User: My target is an NmrA family NAD(P)-binding protein from Streptomyces: MVDLPLPAERPLQQLGRADLGAFTAKVLFDPSSYIGQRIELASDAPTPLGMAAALGAALGREVRHERLPLGAVTNPDMHAMWAFLNGPGYRVDILSLHGVHPDISWTRYSDWAERVWAVAR

My starting design is an 89-residue minibinder: SPRRFPESPASVVLEPPPSGSGYRLRLEIDPDALMGDDPDDPDAMVALLVEIERGLGRPIPPEVAAALLRPPRRNPDRGRVLAIEILLD

The two are predicted to dock like this:
Amino acid sequence: MVDLPLPAERPLQQLGRADLGAFTAKVLFDPSSYIGQRIELASDAPTPLGMAAALGAALGREVRHERLPLGAVTNPDMHAMWAFLNGPGYRVDILSLHGVHPDISWTRYSDWAERVWAVAR
Amino acid sequence: SPRRFPESPASVVLEPPPSGSGYRLRLEIDPDALMGDDPDDPDAMVALLVEIERGLGRPIPPEVAAALLRPPRRNPDRGRVLAIEILLD
């Protein structure tokens, strides 16, 4: 079950750990190329429906999606975060980022899901 | 009052230190945007170290490893965003 307080077809940018590690390594290898910069990272932008489909394919069984009402999120920090994600949200220019750093094998959500969850089938 | 939330799942910032030479590397991570990871989980930080070392092609500097193994700091103005700061020579 993928239960998010987000519209089913609203993209939600995600980042894989391997991609964060690879980018961090690039910075550590050549710091002078990155000094004074703030670089925003995202690997993929699946929708909640797309996440459920990817998990279902990886697990070999149906994974349902259900949109939670935002009012059901009672933790104040989480509520504020999901309100932000329903409004402006994450805004990485993924195509530009990946084009500038083509040496990173950026992770698609579906490939991550298959790698992590296929063993449970 | 408006909260400032990150515009990305994570950001990497490299700055000169407030004084001296070298670099200040800051990772700011939204744990809710990581694919299946919880940065508060020690195994998640060890796995990140492994990925950094793989990309470097050499052993991780000890100060990087030490910084990643410390509990991440929360910024109360940014909700659940975690910050990791590393001073480099």
């Amino acid at each position: 079950m993928v239960d998010l307080p987000l519209p089913a077809e609203r993209p939600l940018q995600q980042l894989g750990r391997a991609d964060l590690g690879a980018f961090t390594a690039k910075v550590l290898f050549d710091p002078s190329s990155y000094i004074g910069q703030r670089i925003e990272l995202a690997s993929d932008a699946p929708t909640p429906l797309g996440m459920a489909a990817a998990l279902g394919a990886a697990l070999g069984r149906e994974v349902r999606h259900e949109r939670l009402p935002l009012g059901a999120v009672t933790n104040p920090d989480m509520h504020a975060m999901w309100a932000f994600l329903n409004g402006p949200g994450y805004r990485v220019d993924i195509l530009s980022l990946h084009g500038v750093h083509p040496d990173i094998s950026w992770t698609r959500y579906s490939d991550w899901a298959e790698r992590v969850w296929a063993v449970a089938r | 009052s408006p909260r400032r939330f990150p515009e990305s799942p994570a950001s990497v910032v490299l700055e000169p230190p407030p004084s001296g030479s070298g670099y200040r590397l800051r990772l700011e991570i939204d744990p809710d945007a990581l694919m299946g990871d919880d940065p508060d989980d020690p195994d998640a930080m060890v796995a990140l170290l492994v990925e950094i070392e793989r990309g470097l092609g050499r052993p991780i500097p000890p100060e990087v490893a030490a910084a990643l193994l410390r509990p991440p700091r929360r910024n109360p103005d940014r909700g659940r965003v975690l910050a990791i700061e590393i001073l480099l020579d």

Where does it sit?

Expert: The binder's first strand pairs with target G36 to L41, its first helix lies against target R17 to F29, and its loops reach target L15, M81 and Y90. All structures and outcomes here are computed by prediction, not measured.

User: Binder E28 forms a salt bridge with target R38, M35 nestles among target L15, Y109 and W112, L56 touches target L28 and F29, and R80 meets target M78. How is binding affected by E28→R, M35→D, L56→T and R80→S?

Expert: Very negatively, in the prediction. R28 pairs with target E40 but faces the positive R38, D35 trades much of the methionine's packing for hydrogen bonds, T56 leaves target L28, and S80 loses contact. Charge in a hydrophobic pocket is a plausible cause, though no edit is isolated.

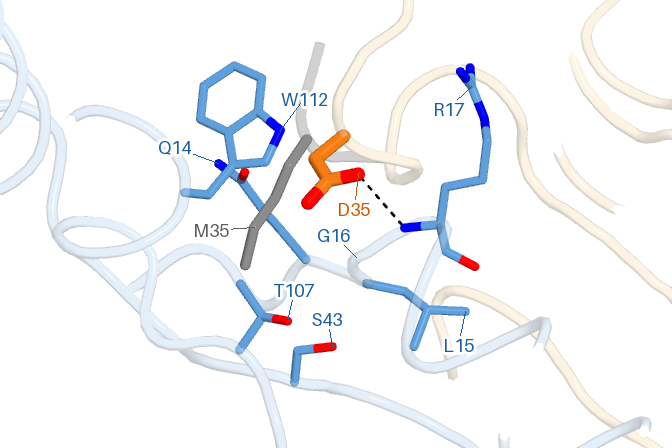
Binder M35→D, old side chain gray and new orange, with target residues including L15, R17 and W112 in blue. Only one of the repeated predictions is pictured each time, with dashes for its possible hydrogen bonds; the text counts only contacts that most of the models share.

User: Binder D30 hydrogen-bonds to target Y90, while R3, L27 and R58 make little or no contact. Would R3→V, L27→A, D30→E and R58→K make a poorer binder?

Expert: Yes, a poorer one is predicted. E30 still touches target Y90 without the hydrogen bond, and the other three make no lasting contact. That lost bond or the smaller residue at 27 may matter.

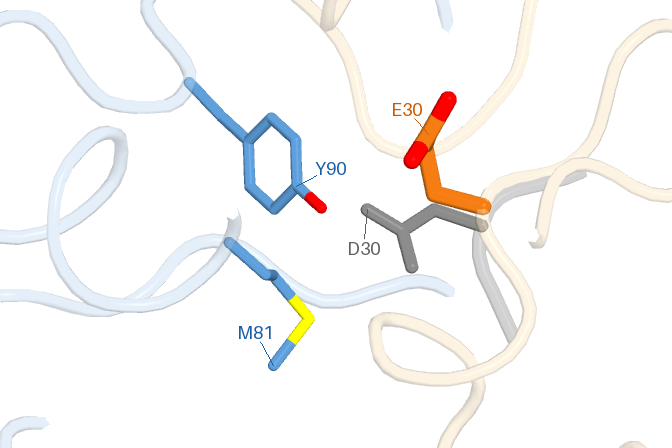
Binder D30→E beside target M81 and Y90.

User: Binder I29 touches target L20, D37 pairs with target R17, E51 meets target A18, and R58 grazes target F29. What follows from I29→L, D37→S, E51→F and R58→N?

Expert: Predicted binding becomes weaker. F51 lies against target R17 and A18, but the salt bridge disappears and L29 scarcely reaches target L20. The losses may outweigh the added packing.

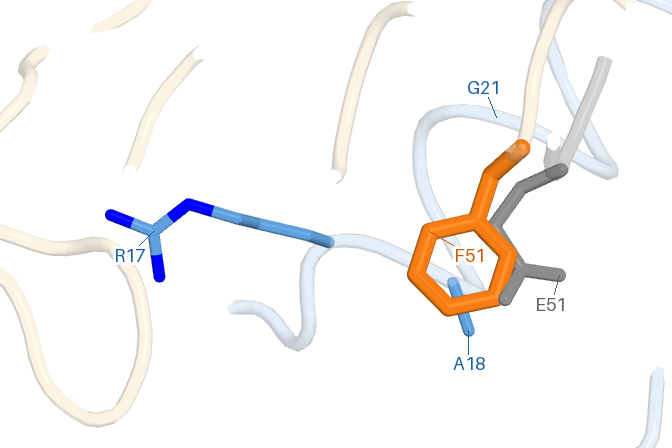
Binder E51→F near target R17, A18 and G21.

User: Binder L56 rests on target L28 and F29. Does it attach better after L56→E alone?

Expert: No, it is predicted to attach less well. E56 sits against target A25 and F29, a nonpolar patch that probably compensates poorly for stripping water from a carboxylate.

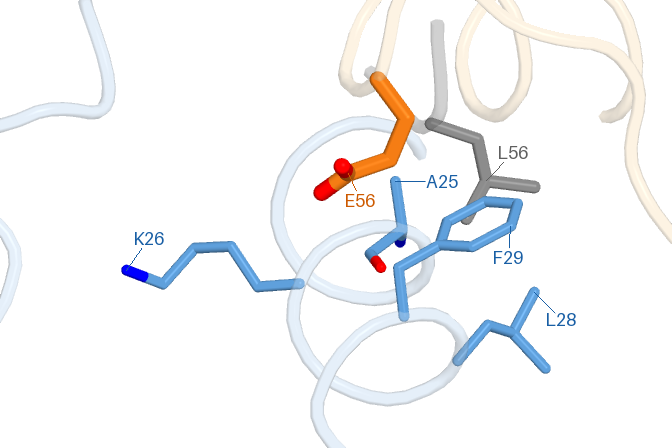
Binder L56→E beside target A25, L28 and F29.

User: Binder P9 tucks against target Q13, Q14, L15, A42 and Y90. Rate P9→L: helps, hurts or neutral?

Expert: It hurts, as modelled. Leucine keeps those neighbours, but binder E7 and S8 lose their hydrogen bonds to target R91 and E40. Proline's rigid ring probably holds this loop in position.

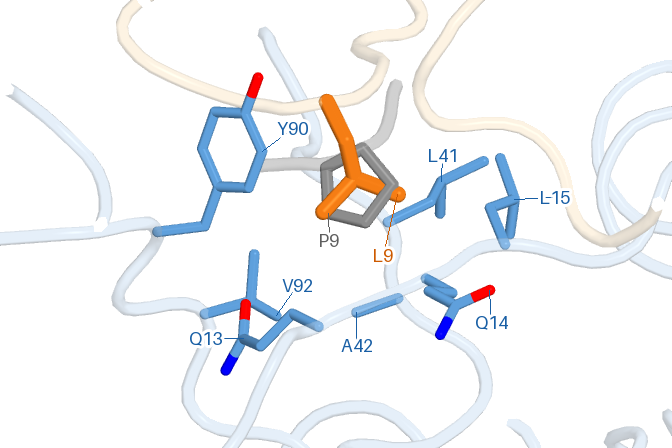
Binder P9→L among target Q13, L15, A42 and Y90.

User: Binder A10 and A33 make backbone hydrogen bonds to target L41 and L15, L27 grazes target T24, and E51 touches target A18. What is the expected effect of A10→M, L27→H, A33→Q and E51→L?

Expert: They are expected to diminish binding greatly. M10 adds packing against target L15, L20 and L41, and H27 bonds to target T24, but binder E7 and S8 lose hydrogen bonds. The extra bulk may displace that loop.

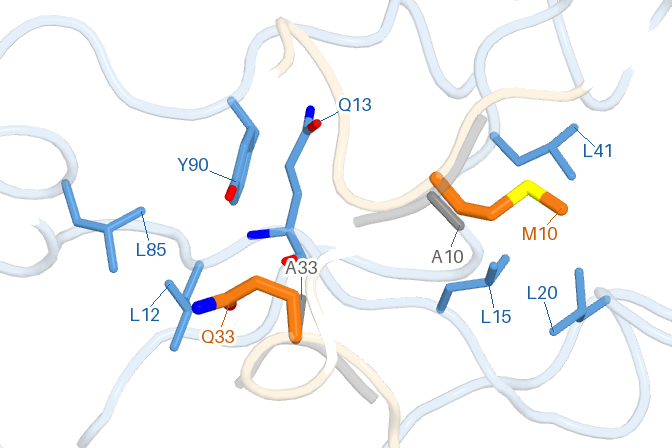
Binder A33→Q and A10→M near target L15, L20, L41 and Y90.

User: Binder L34 touches target L15. How is binding affected by L34→I?

Expert: Positively, in the prediction, so this variant becomes the current lead. I34 keeps target L15 and also reaches target R17. Branching closer to the backbone seems to suit this spot.

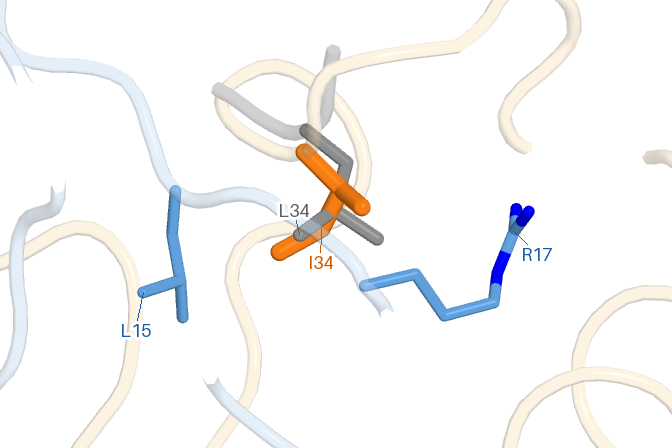
Binder L34→I with target L15 and R17.

User: Binder E7 makes a backbone hydrogen bond to target R91, E15 grazes target I35 and G36, P16 touches target I35, and Y23 covers target P31 and I35. Would adding E7→R, E15→D, P16→L and Y23→W make a poorer binder?

Expert: No, a better one is predicted, and all four edits join the current lead. The partners hardly change, and R7 keeps the backbone bond while lying against the like-charged target R91. L16 and W23 may cover the hydrophobic patch more fully, but the contacts don't reveal which edit helps.

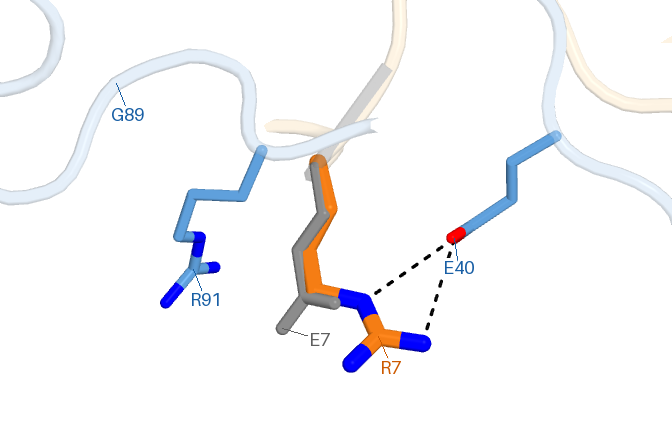
Binder E7→R near target E40 and R91.

User: In the current lead, D37 has no stable target contact. What consequence does D37→P have?

Expert: Predicted binding becomes weaker. P37 gains a backbone hydrogen bond to target R17, yet binder R3, L56 and V64 each lose a contact. Proline may constrain this loop unfavorably.

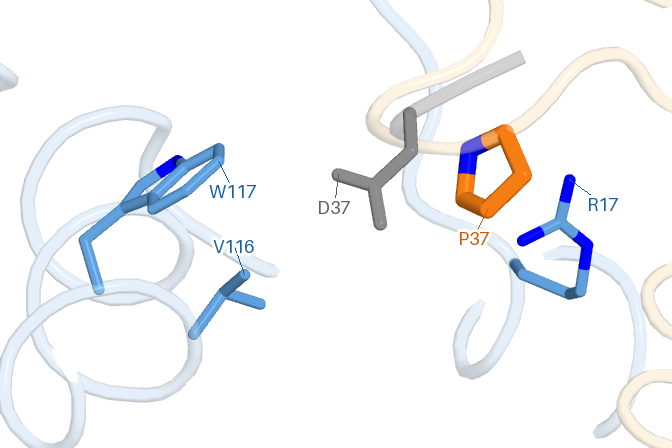
Binder D37→P near target R17, V116 and W117.

User: Binder R7 bonds to target R91, P9 and M35 both touch target Q14 and L15, and L56 meets target A25 and L28. Does it attach better after R7→I, P9→T, M35→N and L56→Y?

Expert: No, far less well in the model, and the binder shifts on the target. I7 moves to target L12 and W82, T9 keeps only part of proline's site, and N35 loses contact. Changing 9 and 35 together plausibly removes two anchors.

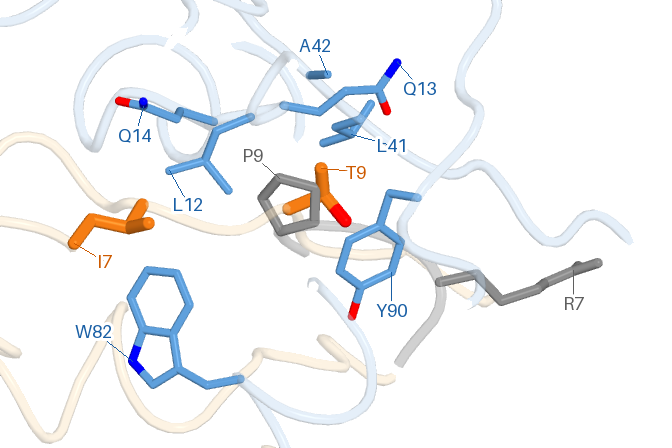
Binder P9→T and R7→I near target L12, Q13, W82 and Y90.

User: Binder L48 lies against target R17 and L20. Does L48→F help, hurt or do neither?

Expert: It hurts predicted binding, although F48 additionally reaches target G21 and T24. The ring may be too bulky between the two helices.

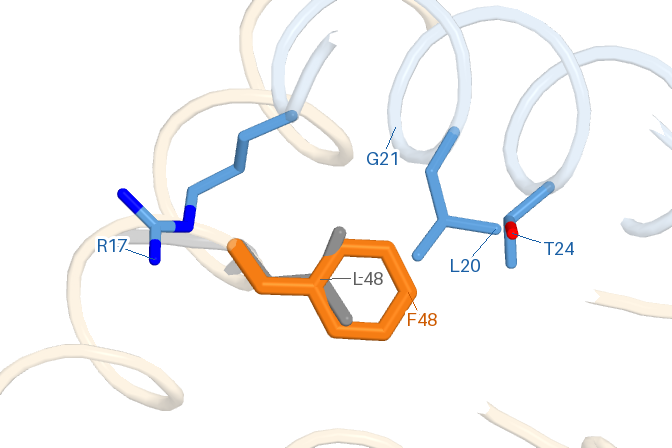
Binder L48→F against target R17, L20, G21 and T24.

User: Binder F5 touches target A80, M81 and F84, L16 and W23 share target I35, and L27 grazes target T24. What should I expect from F5→W, L16→W, W23→D and L27→N?

Expert: Binding is expected to fall sharply. Both new tryptophans keep the old partners and N27 bonds to target T24, but D23 abandons target P31 and I35. Uncovering that patch may contribute, as may losing leucine at 27.

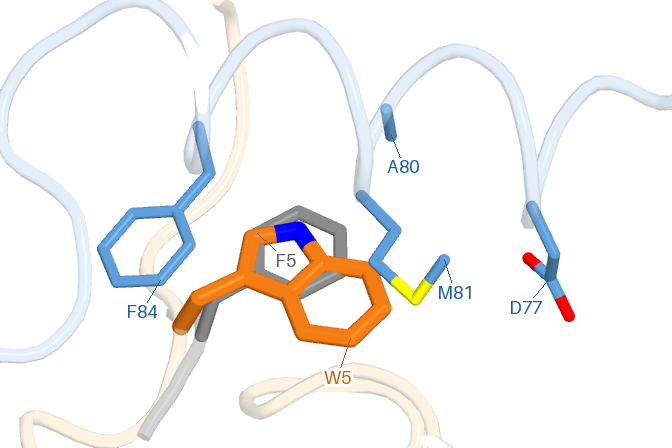
Binder F5→W beside target A80, M81 and F84.

User: Binder R7 bonds to target R91, L14 pairs with target G36 and Q37, D15 grazes target I35, and M35 fills the pocket by target W112. How is binding affected by R7→E, L14→I, D15→E and M35→D?

Expert: Very negatively, as modelled. E15 and D35 form salt bridges with target R38 and R17, but the backbone bonds at 7, 14 and 35 vanish along with the methionine's packing. The new charge pairs apparently cannot replace them.

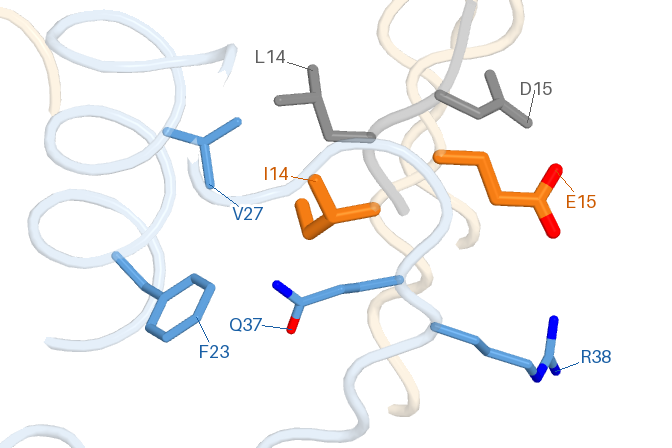
Binder L14→I and D15→E near target F23, V27 and R38, with the old binder overlaid on the new pose.

User: Binder S8 touches target E40. Would S8→A make a poorer binder?

Expert: No, it is predicted to be about as good, and the current lead stays. A8 still touches target E40, so the hydroxyl seems dispensable.

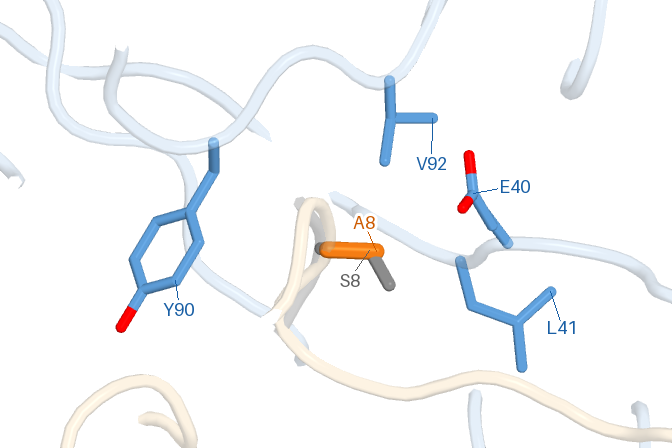
Binder S8→A near target E40, L41 and Y90.

User: Binder V13 touches target R38, D30 bonds to target Y90, D32 meets target M81, and L56 rests on target A25 and L28. What follows from V13→I, D30→S, D32→E and L56→Y?

Expert: Predicted binding is essentially unchanged. I13 and E32 keep their partners, S30 loses the hydrogen bond, and Y56 covers target L28 and F29. Unless effects cancel, neither that bond nor leucine at 56 is essential.

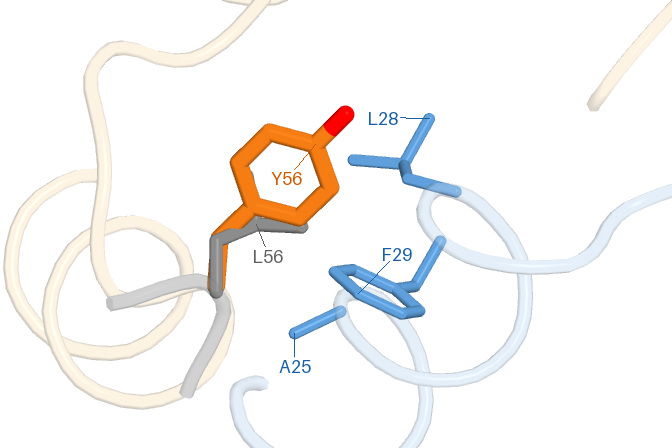
Binder L56→Y beside target A25, L28 and F29.

User: Binder F5 touches target A80, M81 and F84, R7 and D30 bond to target R91 and Y90, and L25 meets target L28. Does it attach better after F5→R, R7→G, L25→G and D30→M?

Expert: No, it is predicted to attach far less well. G7 keeps its backbone bond, but R5 retains only target F84, and G25 and M30 lose contact. Lost hydrophobic packing and a strand loosened by glycine are both possible causes.

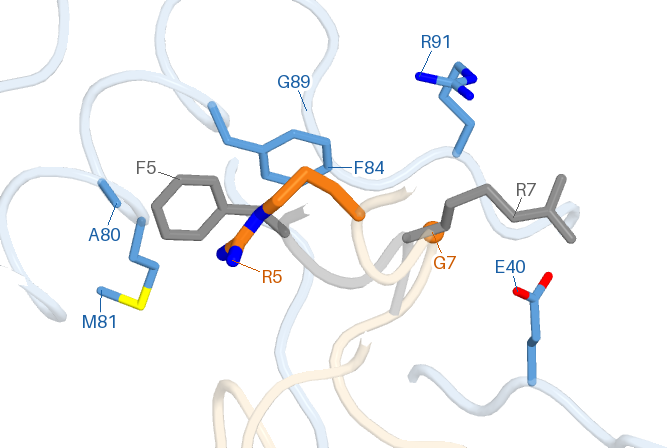
Binder R7→G and F5→R near target M81, F84 and R91.

User: Binder V13 lies against target R38. How do you rate V13→S?

Expert: Neutral, in the prediction. S13 keeps that contact and binder S11 adds packing there, suggesting that position 13 needn't be hydrophobic.

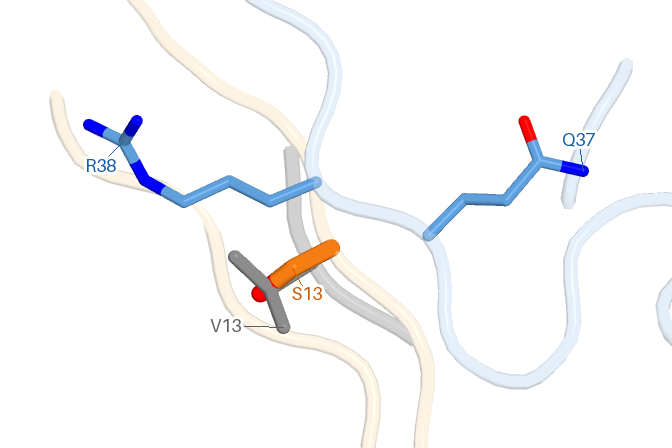
Binder V13→S beside target Q37 and R38.

User: Binder R3 and E28 form salt bridges with target D77 and R38, L14 touches target V27, P31, Y34 and I35, and L56 meets target A25 and L28. What is the expected effect of R3→Y, L14→A, E28→G and L56→A?

Expert: Essentially none is expected. Both salt bridges go, but A14 keeps its backbone bonds and A56 touches target F29. Binder W23 now reaches target V27 and L28, perhaps making up for the smaller side chains.

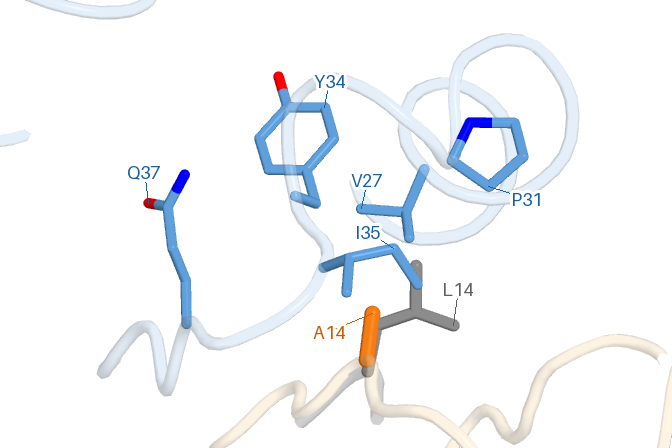
Binder L14→A among target V27, P31, Y34 and I35.

User: Binder D37 makes no lasting contact. How is binding affected by D37→M?

Expert: It isn't, really, in the model. M37 only brushes target R17. Binder M35 and G36 gain backbone bonds to that arginine while D32 leaves target M81, with no evident net benefit.

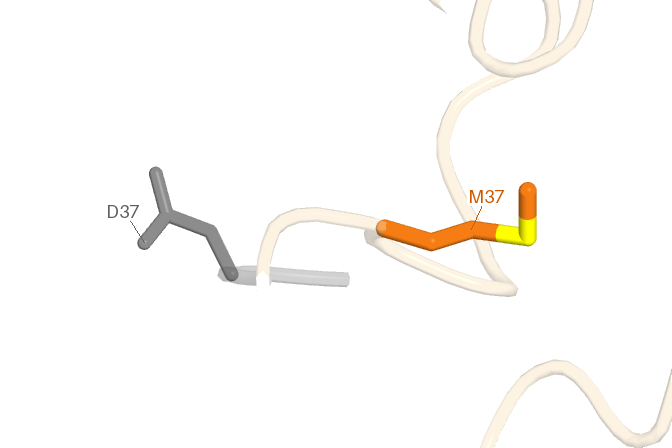
Binder D37→M, with the old binder overlaid on the new pose and no target residue close enough to draw.

User: Which design is best overall?

Expert: The predictions favor the variant carrying E7→R, E15→D, P16→L, Y23→W and L34→I: SPRRFPRSPASVVLDLPPSGSGWRLRLEIDPDAIMGDDPDDPDAMVALLVEIERGLGRPIPPEVAAALLRPPRRNPDRGRVLAIEILLD

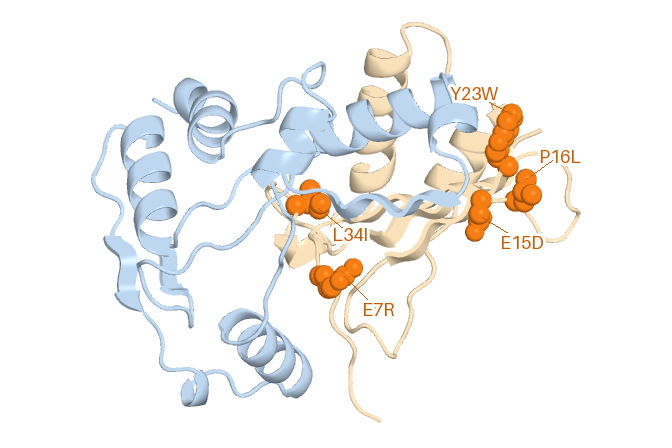
The final complex, target pale blue and binder pale orange, with side chains that differ from the start as orange spheres.

User: What does this target want from a binder?

Expert: The predictions favor backbone pairing through binder positions 10, 12 and 14, surrounded by well-fitted hydrophobic side chains. Single edits support proline over leucine at 9, isoleucine over leucine at 34, and leucine over phenylalanine at 48. Combined edits suggest, less certainly, keeping M35 in the pocket by target W112, F5 against target M81 and F84, an aromatic at 23 over target P31 and I35, and leucines at 25 and 27.

Binder positions 8 and 13 look tolerant, and the salt bridges from 3 and 28 appear expendable. The predictions disfavor glutamate at 56, proline at 37 and probably polar residues at 35. Extra contacts alone do not reliably improve predicted binding, particularly when existing backbone hydrogen bonds are lost.